# Editing a minibinder against protoporphyrinogen oxidase

The target is protoporphyrinogen oxidase from Candidatus Methanoplasma termitum.

Target sequence: MGNKMPAKAVIYTSRLGKTRKIAKYIAKELHADEFDLKKQSVIDLSKYDHIVLGTGICAGKPYGALVSFLNENRNQLINKKESLFISCMYDDMKGVNQLERVSSELKIRDAFFFHGKGEKNDAGMEVSVDEFIKEMLKR

Starting binder sequence: MDNKKLVVKESVGDFVYTWVIRRADSGLYFVKQIKRRKDAPEDEAEFTLYAGFKKKNADAIVESFKRRGLKIEEVPLQ

Predicted starting complex, target first:
Amino acid sequence: MGNKMPAKAVIYTSRLGKTRKIAKYIAKELHADEFDLKKQSVIDLSKYDHIVLGTGICAGKPYGALVSFLNENRNQLINKKESLFISCMYDDMKGVNQLERVSSELKIRDAFFFHGKGEKNDAGMEVSVDEFIKEMLKR
Amino acid sequence: MDNKKLVVKESVGDFVYTWVIRRADSGLYFVKQIKRRKDAPEDEAEFTLYAGFKKKNADAIVESFKRRGLKIEEVPLQ
């Protein structure tokens, strides 16, 4: 009962703006602080319980800024919940396989993907993003 | 599968994979994978939640399991 609301951060890297748009929506809905790794690579993580990470994919790989961030902050992340979302073009088993490879590479088991071909909500956001937000609120 | 989820189990190498497919209130289908080492306690299972499948793509995943001869269990939702 007397649980504190988990303090959340959404930390992302985006090349073409799709991941940024998704990350900003998620951060707003989660009441989370947002951090764009292109603008800020050093983040004080001490006040967050749950880190929601986002990246686009290039040649099957997450963007290097996210990989560098995770490597440089390993000690701060040990006792925190980590969740991952990726933005990719696949809407089938290829997307599932890609998410599994990226999840394994980044060592983040709580992982999701968004393909952008799904039905949109009234805010113009893929409905699956709302389902992700529902799951993140349970963390 | 409106009030049901589908559960499929498979063993690959040292791992047991459990796939859970359910319909969300939005009408999308979630596919969840639960991965566990065969020699590890069940409470050490890992999982990944996949989201965003329309019925057609979820059906294709189910058909893929059927073609591989995996048993698909229907489990009532609470």

All structures and binding outcomes here are predictions from modeled interfaces, not measurements.

## A51G

With A51G included, the binder is predicted to underperform the parent sequence. Ala51, in the binder's fourth strand, only grazes target Phe112 and Phe113, yet the mutant cannot be placed reliably on the target. Glycine's flexibility may unsettle the strand. The edit is dropped.

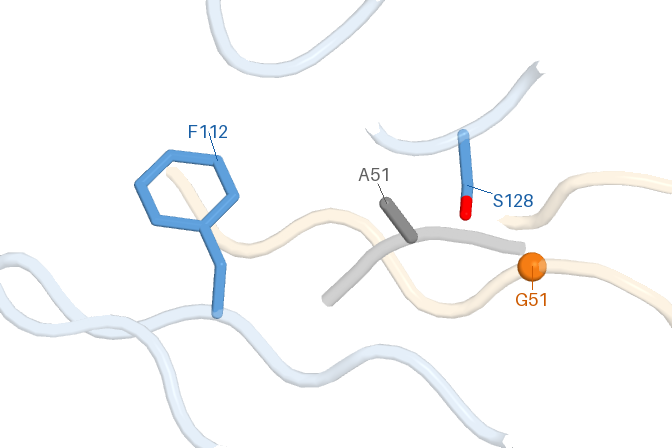
A51G near target Phe112 and Ser128, with the old side chain in gray, the new in orange and target residues in blue. Each close-up shows one of several predicted models, with close polar atoms joined by dashes; the text follows the consensus of the predictions, so the two can differ.

## F47E and F53L

Once F47E and F53L are made, binding is expected to fall far below that of the parent sequence. In the binder's fourth strand, Phe47 brushes target Arg109, while Phe53 rests against target Asp91, Asp92, Val96 and Phe113. The mutant has no dependable docked arrangement. Losing the broad ring at 53 is a plausible cause, though neither edit is tested alone. Both are discarded.

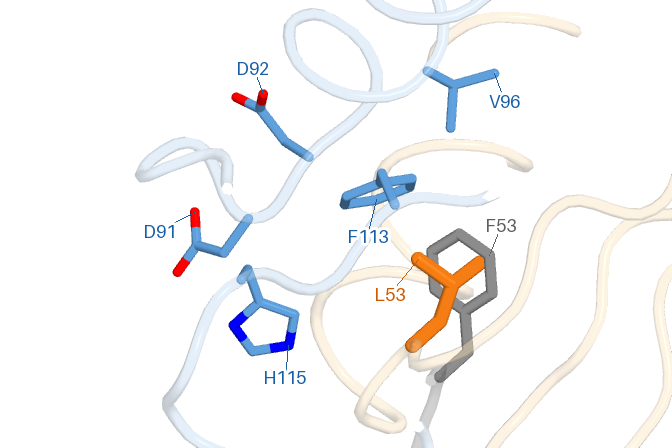
F53L beside target Asp91, Asp92, Val96, Phe113 and His115.

## E46R, T48Y, Y50F and N57Y

This mutant's predicted affinity decreases. The three original fourth-strand residues make only light contact, around target Arg109 and Ala111, whereas Asn57, in the binder's first helix, hydrogen-bonds to the backbone of target Asp91. Tyrosine is unlikely to reproduce that short polar link, but the mutant's placement is too uncertain to single out a cause. The parent sequence stays.

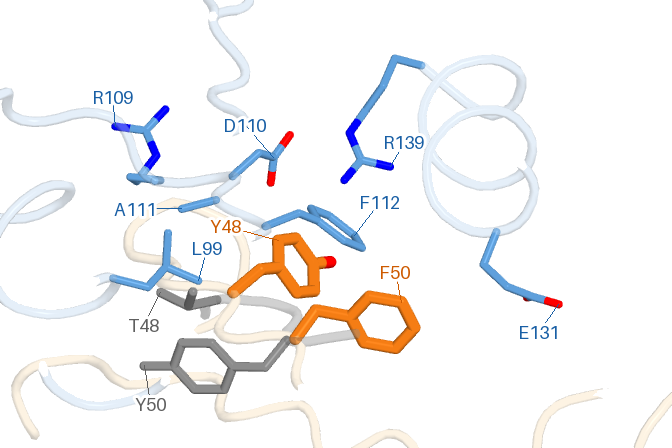
Y50F and T48Y near target Arg109, Asp110, Ala111 and Phe112.

## Y17Q

With Y17Q in place, the binder plausibly binds about as well as the parent sequence in the model. Tyr17, in its second strand, just reaches target Glu100, and glutamine makes no lasting contact. The ring apparently contributes little. The edit is not kept.

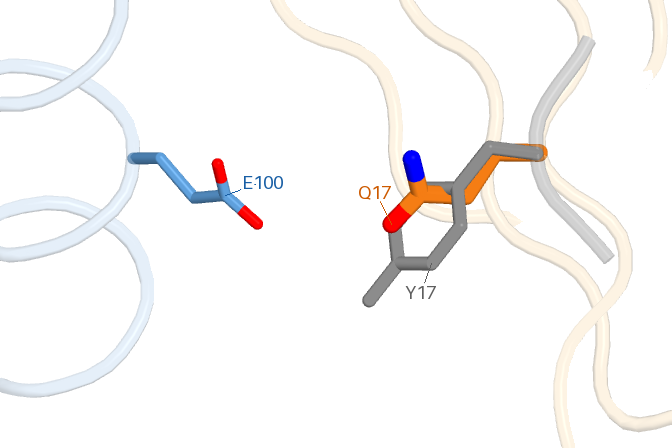
Y17Q near target Glu100.

## W19Y and F30L

With W19Y and F30L included, predicted binding tracks the parent sequence closely. In the binder's second strand, Trp19 covers target Met93 and Val96, while the smaller tyrosine reaches only Met93. In its third strand, Leu30 meets target Glu131 as Phe30 does. New fourth-strand contacts with target Ala111 and Phe113 may offset the loss. Neither edit is carried forward.

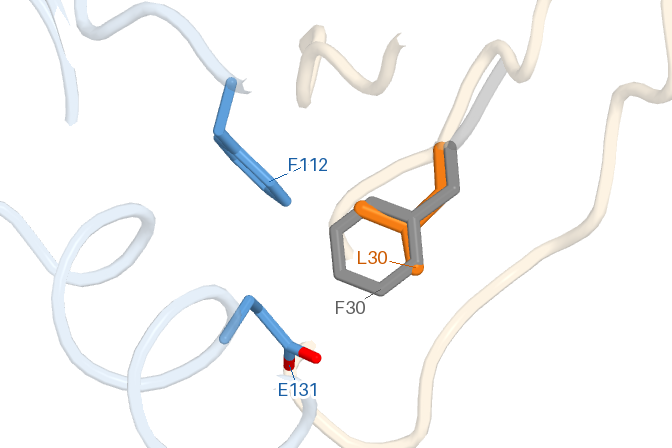
F30L beside target Phe112 and Glu131.

## E46D

After E46D, binding is expected to stay level with the parent sequence. Either acid in this fourth-strand position only skims target Arg109. The strand gains backbone hydrogen bonds to target Ala111 and Phe113, while binder Ser26 loses its hold on target Glu131, and the changes may cancel. Glu46 stays.

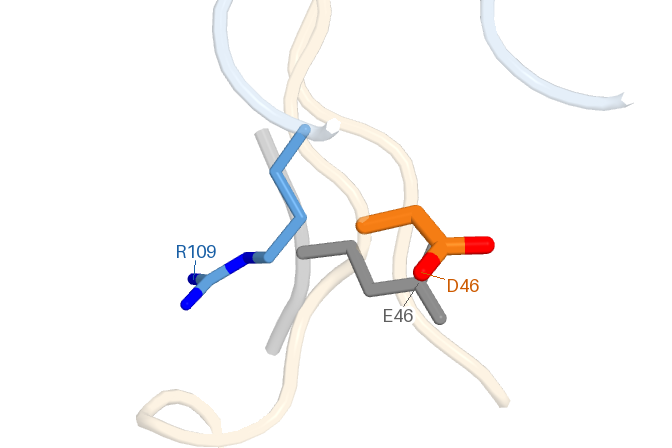
E46D near target Arg109.

## L28E and F47R

The predicted affinity of this mutant increases. In the binder's third strand, Leu28 lies against target Val127 and Ser128. Glu28 instead meets the target loop at Gly118 and Glu119, hydrogen-bonding to the Glu119 backbone. Where Phe47 only brushes target Arg109, Arg47 lies along it and forms a salt bridge with target Glu100.

Both edits supply a polar partner that a hydrophobic side chain cannot, so either may help. Binder Arg22 also switches its salt bridge from target Glu135 to Glu131. This mutant becomes the parent sequence.

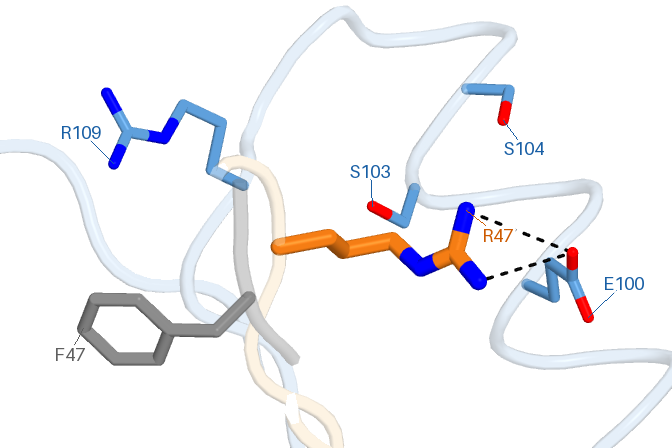
F47R among target Glu100, Ser103, Ser104 and Arg109.

## Y17K, E28L, F30V and F53V

With these edits in place, the binder is modeled as binding less well. Binder Lys17 gains a salt bridge to target Glu100, but Leu28 gives up the Glu119 loop, Val30 loses target Ser128 and Glu131, and Val53 retains only faint contact with the patch Phe53 covers. Binder hydrogen bonds to target His115 and Lys117 also disappear. These losses probably outweigh the new charge pair, and the edits are dropped.

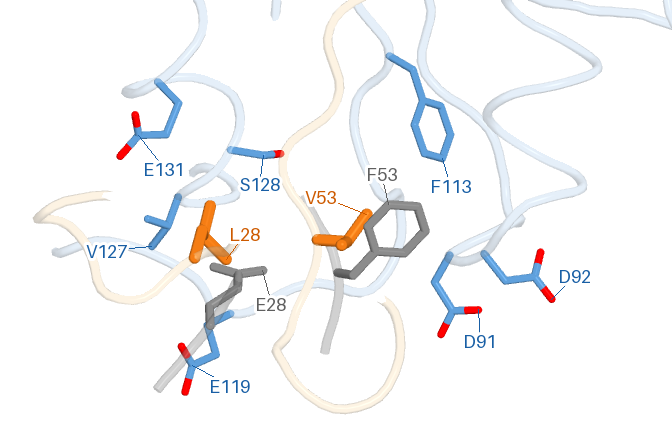
F53V and E28L with target Asp91, Asp92, Phe113, Glu119, Val127 and Ser128.

## Y50L

With Y50L included, the binder is predicted to match the parent sequence closely. Leucine, like tyrosine, touches target Phe112 and makes backbone hydrogen bonds with target Ala111 and Phe113. Such strand pairing uses the main chain, which likely explains why the ring is dispensable. The parent sequence is unchanged.

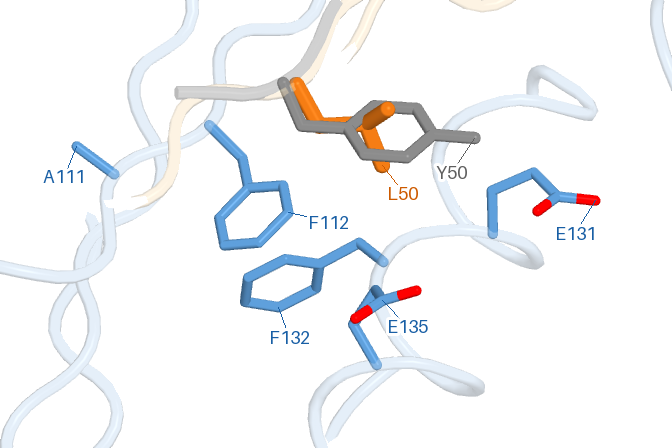
Y50L near target Ala111, Phe112, Glu131 and Glu135.

## Y50S and G52V

Once Y50S and G52V are made, binding is expected to rise far above that of the parent sequence. Binder Ser50 preserves the strand pairing and the contact with target Phe112. Val52 keeps glycine's backbone hydrogen bond to target His115 and adds packing against target Ser128 and Glu131, which binder Phe30 relinquishes.

Valine favors strands and may both stiffen this one and fill a gap, while the small serine could make room. Their contributions cannot be separated. Both edits are carried forward.

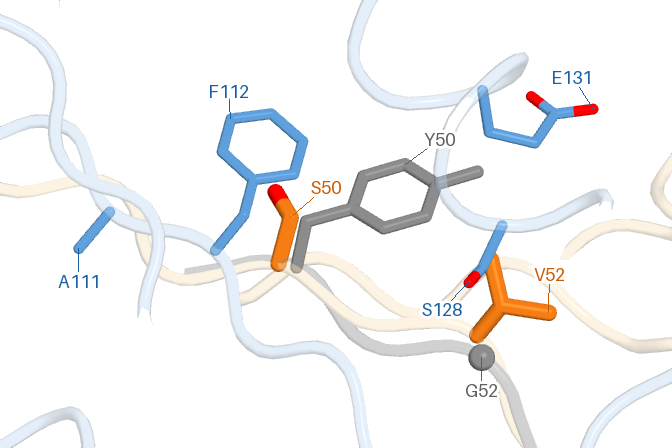
Y50S and G52V facing target Ala111, Phe112, Ser128 and Glu131.

## A51G, F53V, K54D and N57H

This mutant's predicted affinity drops sharply. Binder Gly51 loosens the packing on target Phe113, and Val53 loses both Val96 and Phe113 of the target. Binder Lys54, in a loop, hydrogen-bonds to the backbone of target Lys117 and pairs with target Glu119. Aspartate does neither and puts a negative charge near target Asp91. His57 still touches Asp91 but lacks asparagine's hydrogen bond. Any of these could hurt, and none is kept.

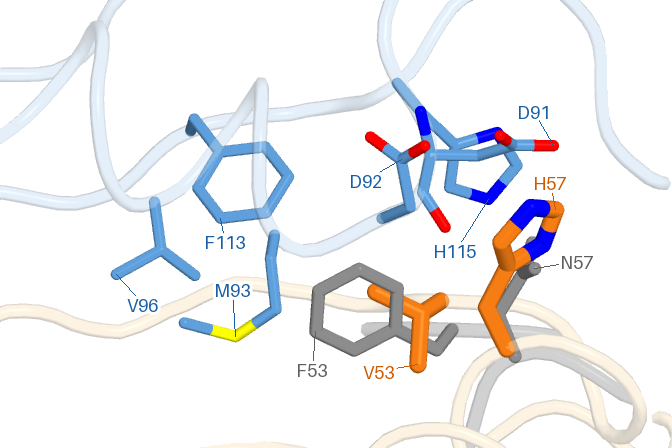
F53V and N57H near target Asp91, Asp92, Val96 and Phe113.

## T48V and F53H

With T48V and F53H in place, predicted binding is weaker. Binder Val48 keeps threonine's backbone bonds to target Arg109 and Ala111. His53, smaller and more polar than phenylalanine, only grazes target Asp92, Met93 and Val96, and binder Glu28 loses its loop contacts. Position 53 is the likelier cause, although it is not isolated. Both edits are discarded.

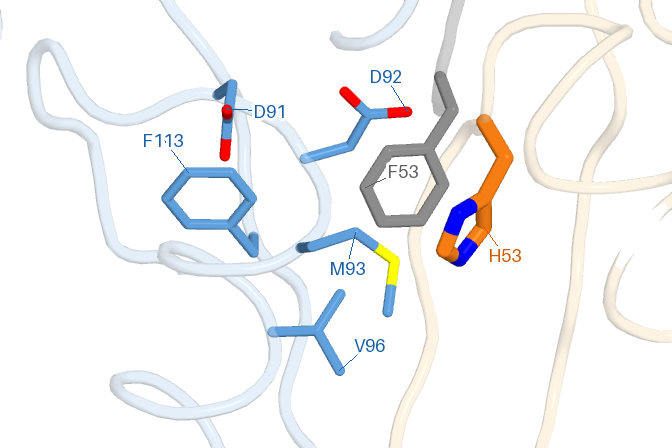
F53H near target Asp91, Asp92, Met93, Val96 and Phe113.

## A24L

With A24L included, the binder is predicted to outbind the parent sequence. Both residues in this second-strand position lean on target Glu131, but leucine may cover more of its hydrocarbon stem. Neighboring binder Asp25 also loses an unfavorable approach to Glu131, along with a salt bridge to target Lys134. The contacts do not settle which effect matters. The edit joins the parent sequence.

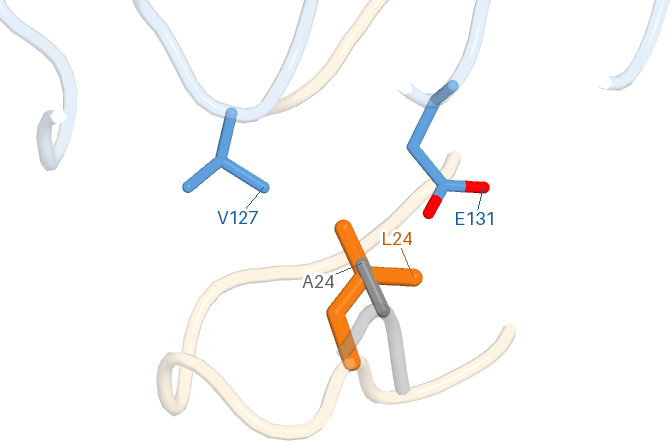
A24L beside target Val127 and Glu131.

## E28L

After E28L, binding is expected to decrease relative to the parent sequence. Binder Leu28 touches target Val127 but abandons Gly118 and Glu119, and it cannot make glutamate's hydrogen bond to the Glu119 backbone. Binder Ser26 loses its packing too. This single edit suggests that a polar link to the loop is worth more here than hydrophobic contact. Glu28 stays.

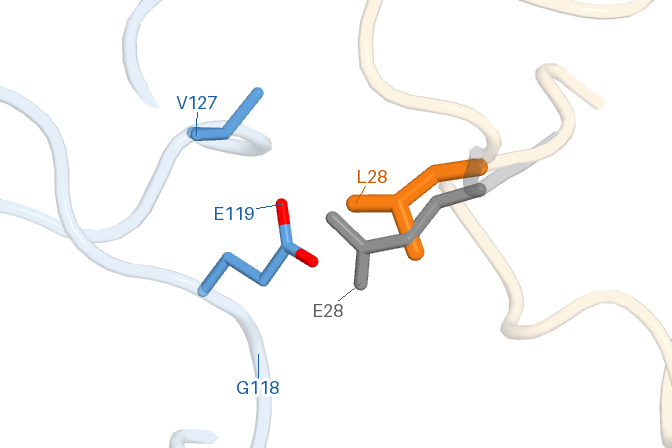
E28L near target Gly118, Glu119 and Val127.

## R22K, L24N, T48I and N57Y

The predicted affinity of this mutant falls steeply. Binder Lys22 keeps its charge but loses arginine's salt bridge to target Glu131, perhaps through shorter reach. Asn24 still touches Glu131, and Ile48 preserves the backbone pairing. Tyr57 touches target Asp92 but loses the hydrogen bond to Asp91. The missing polar links may explain the decline, and the edits are dropped.

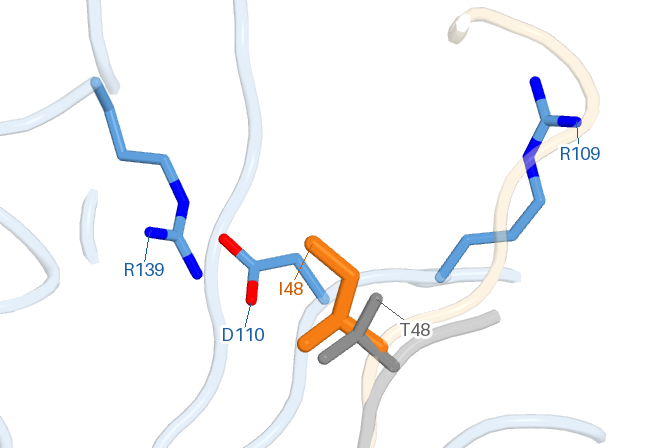
T48I near target Arg109, Asp110 and Arg139.

## K32A, R47L, S50I and N57D

With these edits in place, the binder is modeled as binding much less well. They remove the salt bridges from binder Lys32 to target Glu135 and from binder Arg47 to target Glu100. They also replace the strand-pairing Ser50 and put an acid at 57, beside target Asp91 and Asp92. A poorer charge match is plausible, but the mutant docks too uncertainly to confirm it. The parent sequence stays.

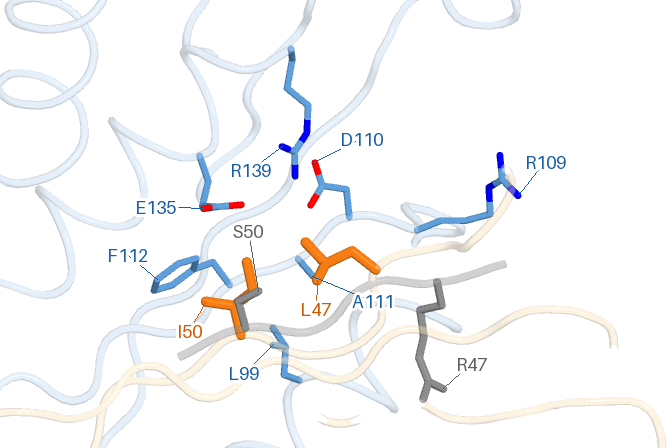
S50I and R47L, overlaid on the parent sequence's pose, near target Leu99, Arg109, Ala111 and Phe112.

## F30L, Q33R, S50Q and A58F

With these edits included, predicted binding exceeds that of the parent sequence. Binder Leu30 keeps target Phe112 but releases Glu135, which the longer Gln50 now reaches without losing its strand pairing. In the binder's third strand, Arg33 forms a salt bridge to target Glu100 where glutamine has no stable contact, and Lys35 joins it. Position 58, in the first helix, has no sustained target contact before or after. Better charge matching may help, but no edit is isolated. All four are kept.

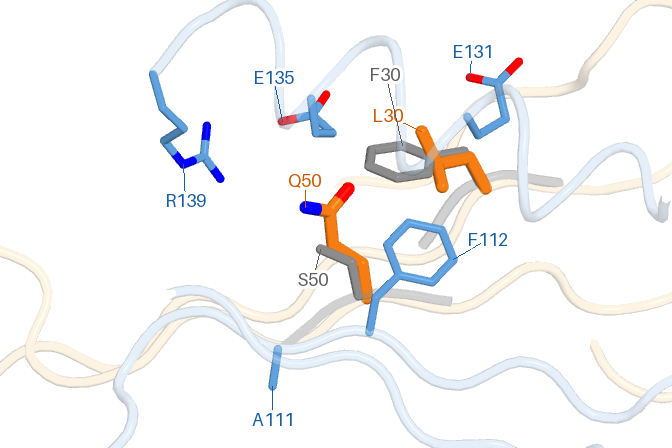
S50Q and F30L near target Ala111, Phe112, Glu131 and Glu135.

## The resulting design

The best design carries A24L, L28E, F30L, Q33R, F47R, Y50Q, G52V and A58F. It is predicted to bind far better than the starting binder, with a confidently modeled interface.

Final binder sequence: MDNKKLVVKESVGDFVYTWVIRRLDSGEYLVKRIKRRKDAPEDEAERTLQAVFKKKNFDAIVESFKRRGLKIEEVPLQ

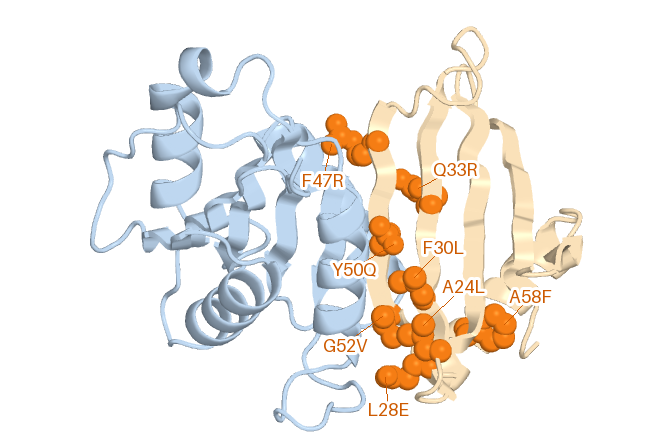
The final complex, with the target in pale blue, the binder in pale orange and side chains that differ from the start as orange spheres.

## What this target wants from a binder

The predictions favor a binder strand, around positions 46 to 52, whose backbone pairs with the target from Arg109 to His115. Position 50 accommodates tyrosine, leucine, serine or glutamine. Alanine is preferred to glycine at 51, and valine at 52 accompanies a large predicted gain.

Around this strand, the models favor positive side chains at binder positions 33, 35 and 47 for target Glu100, Arg22 for target Glu131, and Lys54 for target Glu119. Single edits support Glu28, which hydrogen-bonds to the Glu119 backbone, and Leu24, which rests on Glu131. Binder Trp19 and Ile61 cover target Met93.

The predictions also favor keeping binder Phe53 against target Asp92 and Val96, and binder Asn57 bonded to the Asp91 backbone. Every mutant replacing either fares worse, though always alongside other edits. They argue against glycine at 51, leucine at 28 and, more tentatively, smaller side chains at 53 or acids facing the target's Asp91 and Asp92.